# Designing a minibinder for a bacterial anti-sigma factor antagonist

The target is a bacterial anti-sigma factor antagonist, or one domain of it.

Target sequence: MAQLTIQQRQSGDVTILDLAGKIAIGEGAVVLRQAVHQALEDGKKKLVLHLANVSSVDSSGIGELVSAYTRMSNHGGALKLLALPSKVQDVLMITRLLTVFETFDSEQEALASFQ

Starting binder, 77 residues: SNAEEKLERAKKEIKRLAEPVAEKVMKAIKEGKLDLKEVREDKLKIIKKYAGDPEINREAGKIIAEVMIEKYKEEQQ

Computed backbone of the complex, before any changes:
Amino acid sequence: MAQLTIQQRQSGDVTILDLAGKIAIGEGAVVLRQAVHQALEDGKKKLVLHLANVSSVDSSGIGELVSAYTRMSNHGGALKLLALPSKVQDVLMITRLLTVFETFDSEQEALASFQ
Amino acid sequence: SNAEEKLERAKKEIKRLAEPVAEKVMKAIKEGKLDLKEVREDKLKIIKKYAGDPEINREAGKIIAEVMIEKYKEEQQ
Repeated sequence: MAQLTIQQRQSGDVTILDLAGKIAIGEGAVVLRQAVHQALEDGKKKLVLHLANVSSVDSSGIGELVSAYTRMSNHGGALKLLALPSKVQDVLMITRLLTVFETFDSEQEALASFQ
Repeated sequence: SNAEEKLERAKKEIKRLAEPVAEKVMKAIKEGKLDLKEVREDKLKIIKKYAGDPEINREAGKIIAEVMIEKYKEEQQ
């Protein structure tokens, strides 16, 4: 049973990753890392992580989110977060990493932010 | 190896840098005076220091999170 699944979609020049499950130590963090790596290999510069179906994030998952943010930024792009469930928002709030990421409640707002 | 030694040294430094930031955040939360811009800059300094090394940068995010969660739990006891 996969810890995390990711489906990729495209809206104009914005790549959206629909995550479902856990972003956590082990398979989940690795699956996310691989998806971000692939997006960068494909030349994607505008990335949205859709988190509505993410059930939990641990410290290793946060490390991966920070790494993804940094890698996108280093390649001249940006990574943004969409539809944080309350559990994930609480973890980012407690860690005060919520201020590192641009977060949006609606996909349309997230897409508009790349203008 | 040199890579393992570099990683362990970086982890210790990241933790050392993150702990006073965590104390500052917890104090400000209790006092209702948190300046979110200042907290963001403090964390970005740590993250940016290791931006050139993806493995270490990932560990920076992890350790910052661990220190903050630990401090939050201590304040709830």

The site on the target is mostly helical. I62, V66, Y69, I94, L97 and V100 offer nonpolar surface, alongside T95, T99 and the loop residue R96. A more polar set includes R33, H37, S59, E64, S67, T70, R71 and N74. The binder has three helices and meets the site mainly through helices 2 and 3.

All structures and outcomes here are computed predictions, plausible but untested by experiment. Each trial makes substitutions in the current lead, the best binder design so far.

## Trial 1: E66I

E66I, in helix 3, is predicted to impair binding. The glutamate lies against target S59 and hydrogen-bonds to it. An isoleucine side chain cannot make that bond, which may explain the loss, though the variant has no reliable pose to confirm it. The starting design remains the current lead.

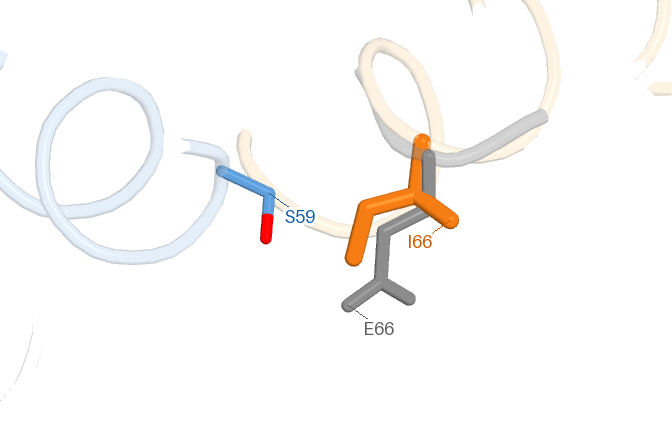
E66I near target S59, overlaid on the earlier pose, with the old side chain gray, the new one orange and the target blue. Only one of the repeated predictions is pictured each time, with dashes for its possible hydrogen bonds; the description keeps to bonds found in a majority of the models.

## Trial 2: A65S

The helix 3 substitution A65S is also predicted to impair binding and is dropped. Alanine sits against target S59 and I62. The serine's contacts are uncertain, but burying a hydroxyl beside an isoleucine plausibly costs hydrogen bonds to water without replacing them.

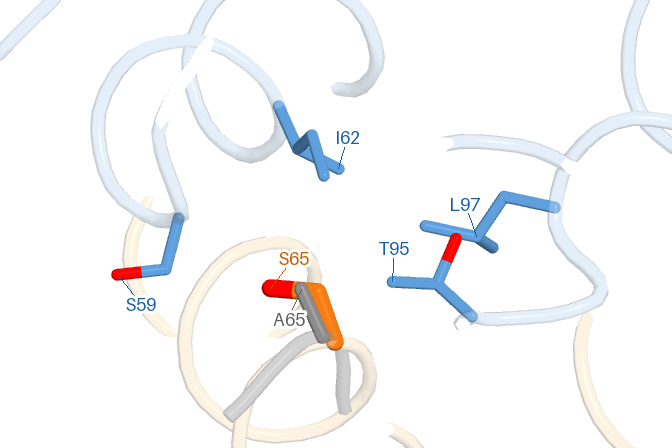
A65S with target S59, I62, T95 and L97.

## Trial 3: R58A/A65L

Together, R58A/A65L impair predicted binding, so neither is kept. Binder R58, in helix 3, forms a salt bridge with target E64, hydrogen-bonds to target S67 and touches target R33 and G63. Alanine cannot supply those polar bonds, while leucine may crowd the space that binder A65 fills. The variant cannot be placed with confidence, and either change could be responsible.

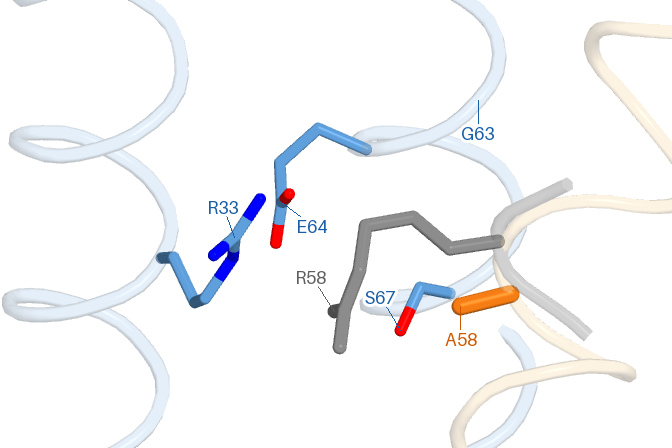
R58A overlaid on the earlier pose, with target R33, G63, E64 and S67.

## Trial 4: V39W/G61Y

Binding is predicted to suffer with V39W/G61Y, and the current lead stands. Binder V39, in helix 2, rests on target R96, while binder G61, in helix 3, only grazes target I62, G63, V66 and L97. No dependable pose emerges. Both substitutions add large rings, which may hold the two proteins apart.

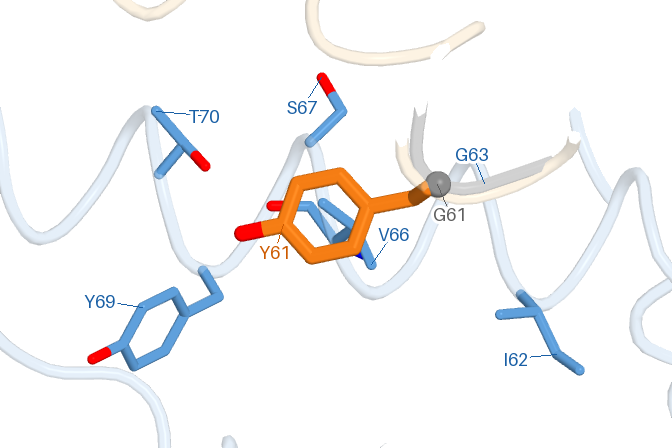
G61Y overlaid on the earlier pose, among target I62, G63, V66, S67, Y69 and T70.

## Trial 5: I47L

I47L, in helix 2, is predicted to impair binding and is discarded. Isoleucine contacts target V66, whereas the leucine's placement is unresolved. The two match in size and are similarly hydrophobic, so side-chain shape probably matters here.

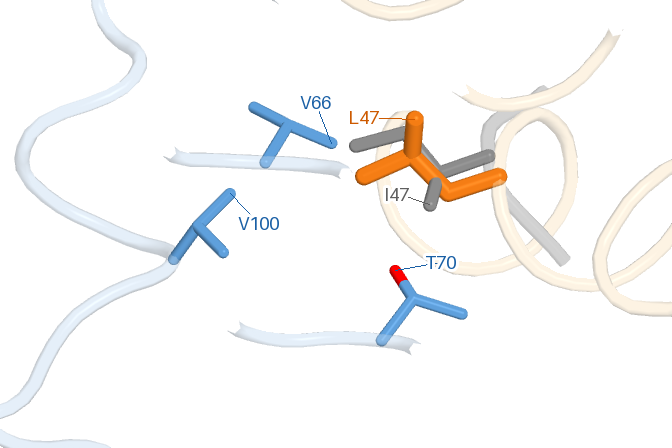
I47L with target V66, T70 and V100.

## Trial 6: L36P/R40K

L36P/R40K is predicted to improve binding and becomes the current lead. Both original helix 2 residues lean on target T99, and the arginine also hydrogen-bonds to its backbone. Lysine keeps the packing without the bond, and proline hardly reaches the threonine. These reduced contacts do not explain the gain, and neither substitution can be credited alone.

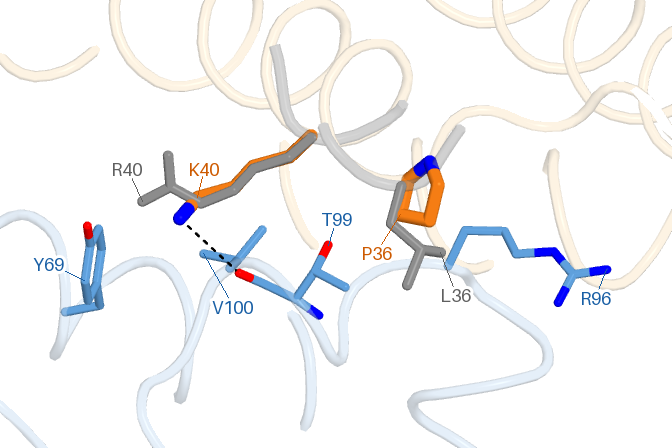
L36P/R40K with target Y69, R96, T99 and V100.

## Trial 7: A51G/Y72F

A51G/Y72F is predicted to impair binding severely and is rejected. The backbone of binder A51, in a loop, hydrogen-bonds to target N74, and binder Y72, in helix 3, covers target I94. The new contacts are uncertain. Glycine may loosen the loop, or the missing tyrosine hydroxyl may matter.

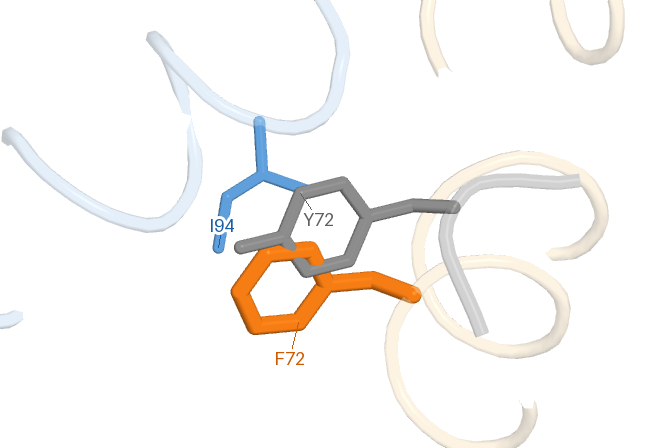
Y72F beside target I94.

## Trial 8: M68T/Y72L

With M68T/Y72L, predicted binding falls sharply, leaving the current lead unchanged. In helix 3, methionine lies across target T95 and R96, and tyrosine meets target I94. The variant lacks a trustworthy pose, but both replacements are shorter and could leave this patch poorly covered. Threonine is also less suited to a helix.

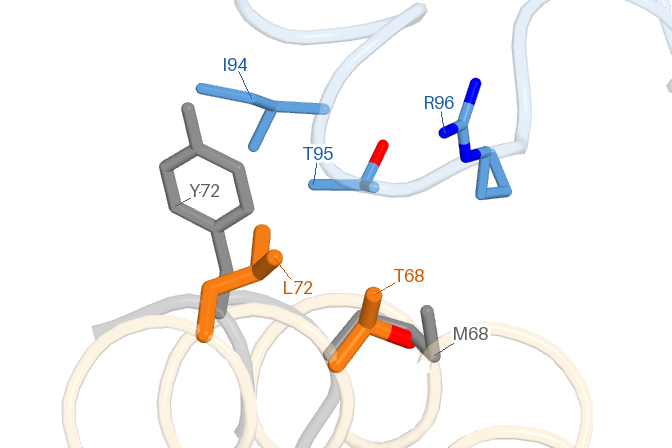
M68T/Y72L with target I94, T95 and R96.

## Trial 9: I29V

I29V, in helix 1, leaves predicted binding about the same and is not adopted. Isoleucine rests against target R96, while valine, one carbon smaller, only brushes it. This contact seems to contribute little.

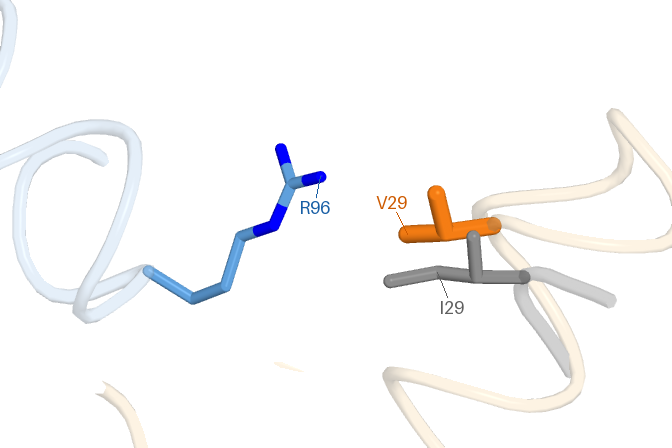
I29V beside target R96.

## Trial 10: V25M/K40R

V25M/K40R is predicted to impair binding greatly, and both are dropped. Binder V25, in helix 1, contacts target R96, and binder K40 contacts target T99. Neither replacement can be located reliably. Methionine may be too long for the valine's space, or restoring arginine may undo part of the earlier gain.

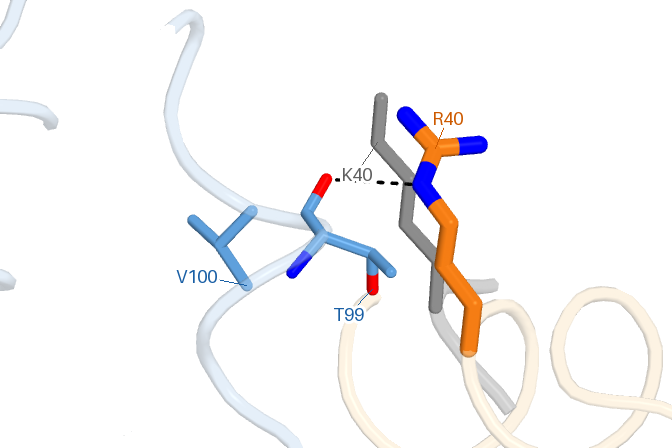
K40R with target T99 and V100.

## Trial 11: L44I/E66A

A large loss of binding is predicted for L44I/E66A, so the current lead stays. Binder L44, in helix 2, lightly touches target Y69 and V100, and binder E66 bonds to target S59. The variant's pose is uncertain. Alanine, like isoleucine in trial 1, cannot make that bond, but the altered branching at position 44 may contribute too.

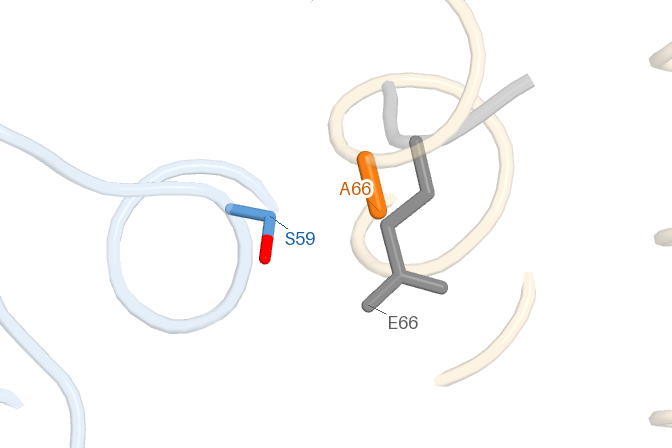
E66A beside target S59.

## Trial 12: K40R/G61Y

K40R/G61Y is predicted to impair binding strongly and is set aside. It replaces the lysine on target T99 and puts a ring where glycine skims the target helix around G63 and V66. No clear pose results. Each substitution has now fared badly with two different partners, which casts suspicion on both without isolating either.

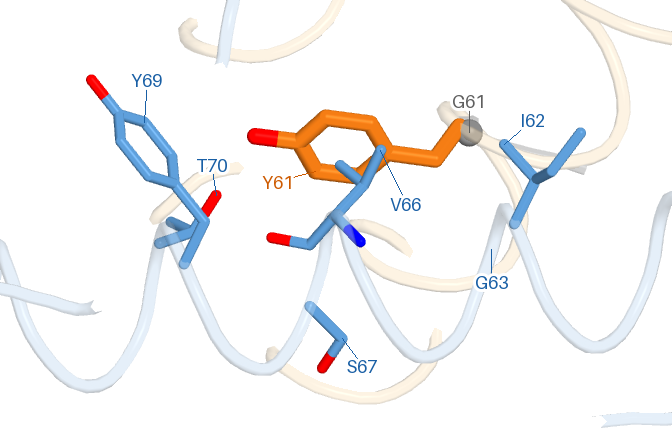
G61Y superimposed on the earlier pose, with target I62, G63, V66, S67, Y69 and T70.

## Trial 13: R58T/I64W

Predicted binding is much weaker with R58T/I64W, and neither is carried forward. Threonine cannot reproduce the arginine's salt bridge to target E64. Binder I64, also in helix 3, sits against target L97, where tryptophan may be too bulky. Without a reliable pose, both explanations are tentative.

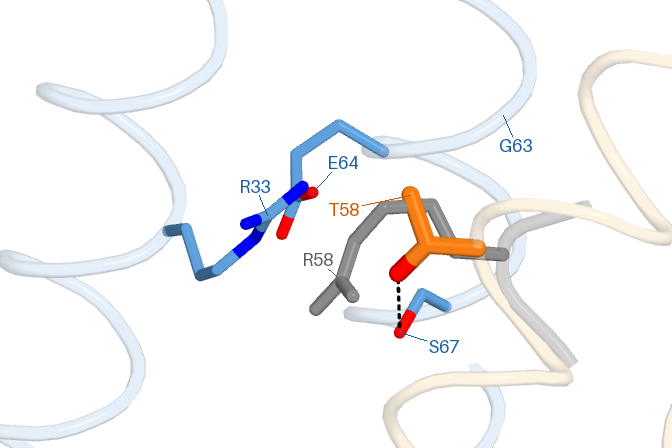
R58T with target R33, G63, E64 and S67.

## Trial 14: I47W

I47W is predicted to improve binding and joins the current lead. Where isoleucine meets target V66, tryptophan also reaches target Y69 and V100. Its broad ring plausibly covers nonpolar surface that neither isoleucine nor leucine can span.

Contacts shift elsewhere too. The backbone of binder P36 gains a hydrogen bond to target R96, and binder K37 meets target M93. Binder K43 loses its packing against target R96 and its hydrogen bonds to the backbone of target T95 and R96.

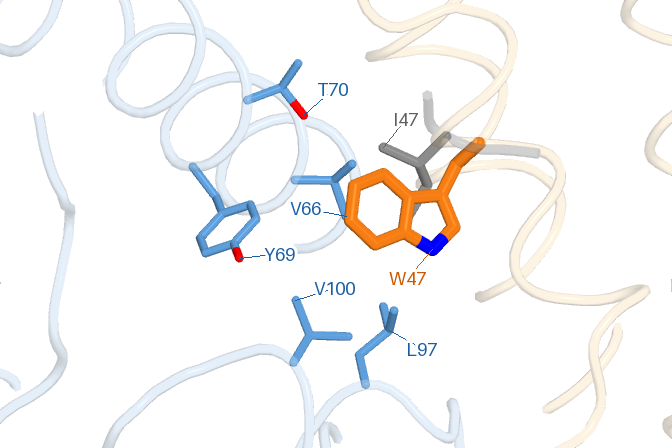
I47W with target V66, Y69, T70, L97 and V100.

## Trial 15: K43L/P54E

K43L/P54E is predicted to improve binding greatly, giving a new current lead. In helix 2, the lysine has no stable target contact left, whereas leucine settles against target R96 and V100. In helix 3, proline simply touches target R71. Glutamate keeps that contact and adds a salt bridge to it and a hydrogen bond to target H37, despite lying near the like-charged target E64.

Binder V39 gains contact with target T99, and binder K40 with target T99 and V100. The recent contacts of binder P36 and K37 disappear, as does the bond from binder R58 to target S67. Better nonpolar packing and charge pairing may both help, but their shares cannot be separated.

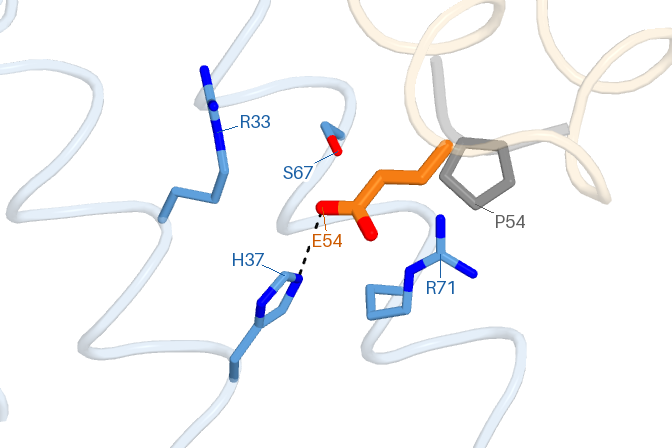
P54E with target R33, H37, S67 and R71.

## Trial 16: W47I/M68Q

W47I/M68Q improves predicted binding, and both substitutions enter the current lead. The restored isoleucine keeps target V66 but gives up target Y69, L97 and V100. Methionine at this stage contacts only target T95, while glutamine also reaches target R96, where a polar amide may be a better neighbor.

Binder L44, I64 and A65 gain packing against target Y69, L97 and T95, respectively. Nearby residues may thus take over the ring's role. Because the background has changed and two substitutions arrive together, this does not show that isoleucine itself beats tryptophan.

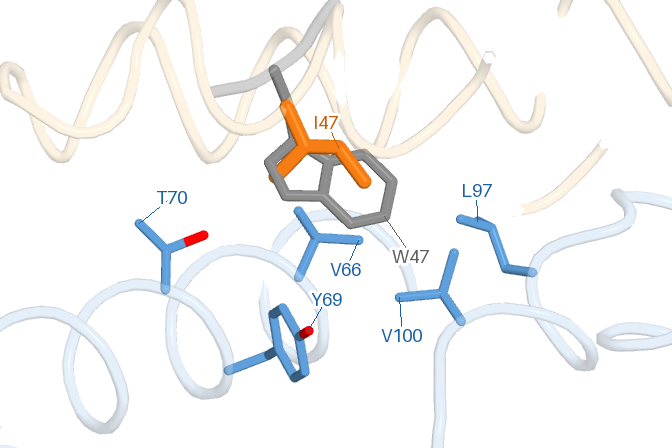
W47I with target V66, Y69, T70, L97 and V100.

## Trial 17: E54D/R58D

E54D/R58D is predicted to impair binding severely and is not kept. Binder D54 retains the salt bridge to target R71 but loses the bond to target H37. Binder D58 forms salt bridges with target R33 and R71 and a hydrogen bond to target S67. However, it loses the arginine's packing against target G63, E64 and S67, and now faces that glutamate with a like charge.

Binder I47 gains target T70, but binder V39 loses target R96 and T99, and binder L43 loses target V100. The new salt bridges apparently cannot make up for these losses.

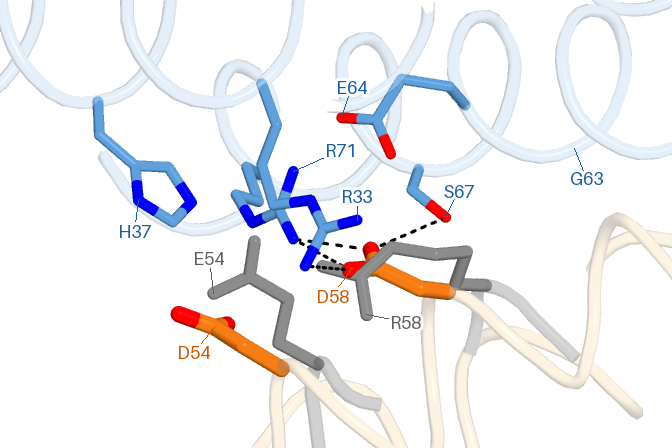
E54D/R58D with target R33, H37, G63, E64, S67 and R71.

## What this target wants from a binder

The best design comes from trial 16 and is predicted to bind far better than the start. It carries L36P/R40K/K43L/P54E/M68Q, with position 47 back at isoleucine.

Final sequence: SNAEEKLERAKKEIKRLAEPVAEKVMKAIKEGKLDPKEVKEDLLKIIKKYAGDEEINREAGKIIAEVQIEKYKEEQQ

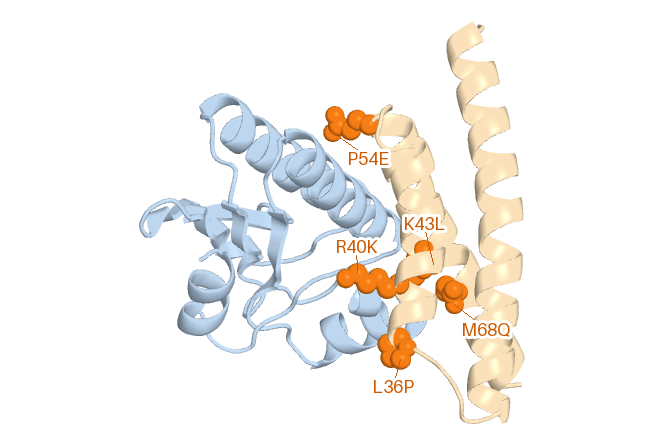
The final complex, with the target pale blue, the binder pale orange and side chains that differ from the start as orange spheres.

On binder helix 2, the predictions favor nonpolar side chains at V39, L43, L44 and I47, covering target V66, Y69, R96, T99 and V100. Position 47 accepts isoleucine or tryptophan, while leucine fares worse in the starting background. Binder P36 and K40 are supported as a pair.

On binder helix 3, they favor long charged side chains: E54 for target H37 and R71, R58 for target E64, and E66 for target S59. The favored design keeps G61 and A65 small and uses I64, Q68, I69 and Y72 to cover target I94 through L97. Binder N57 and the A51 backbone add hydrogen bonds to target T70 and N74.

Single substitutions argue against serine at binder position 65 and isoleucine at 66. Less directly, paired substitutions argue against large rings at 39, 61 or 64, shorter side chains at 54, 58 or 68, replacing Y72, and restoring arginine at 40.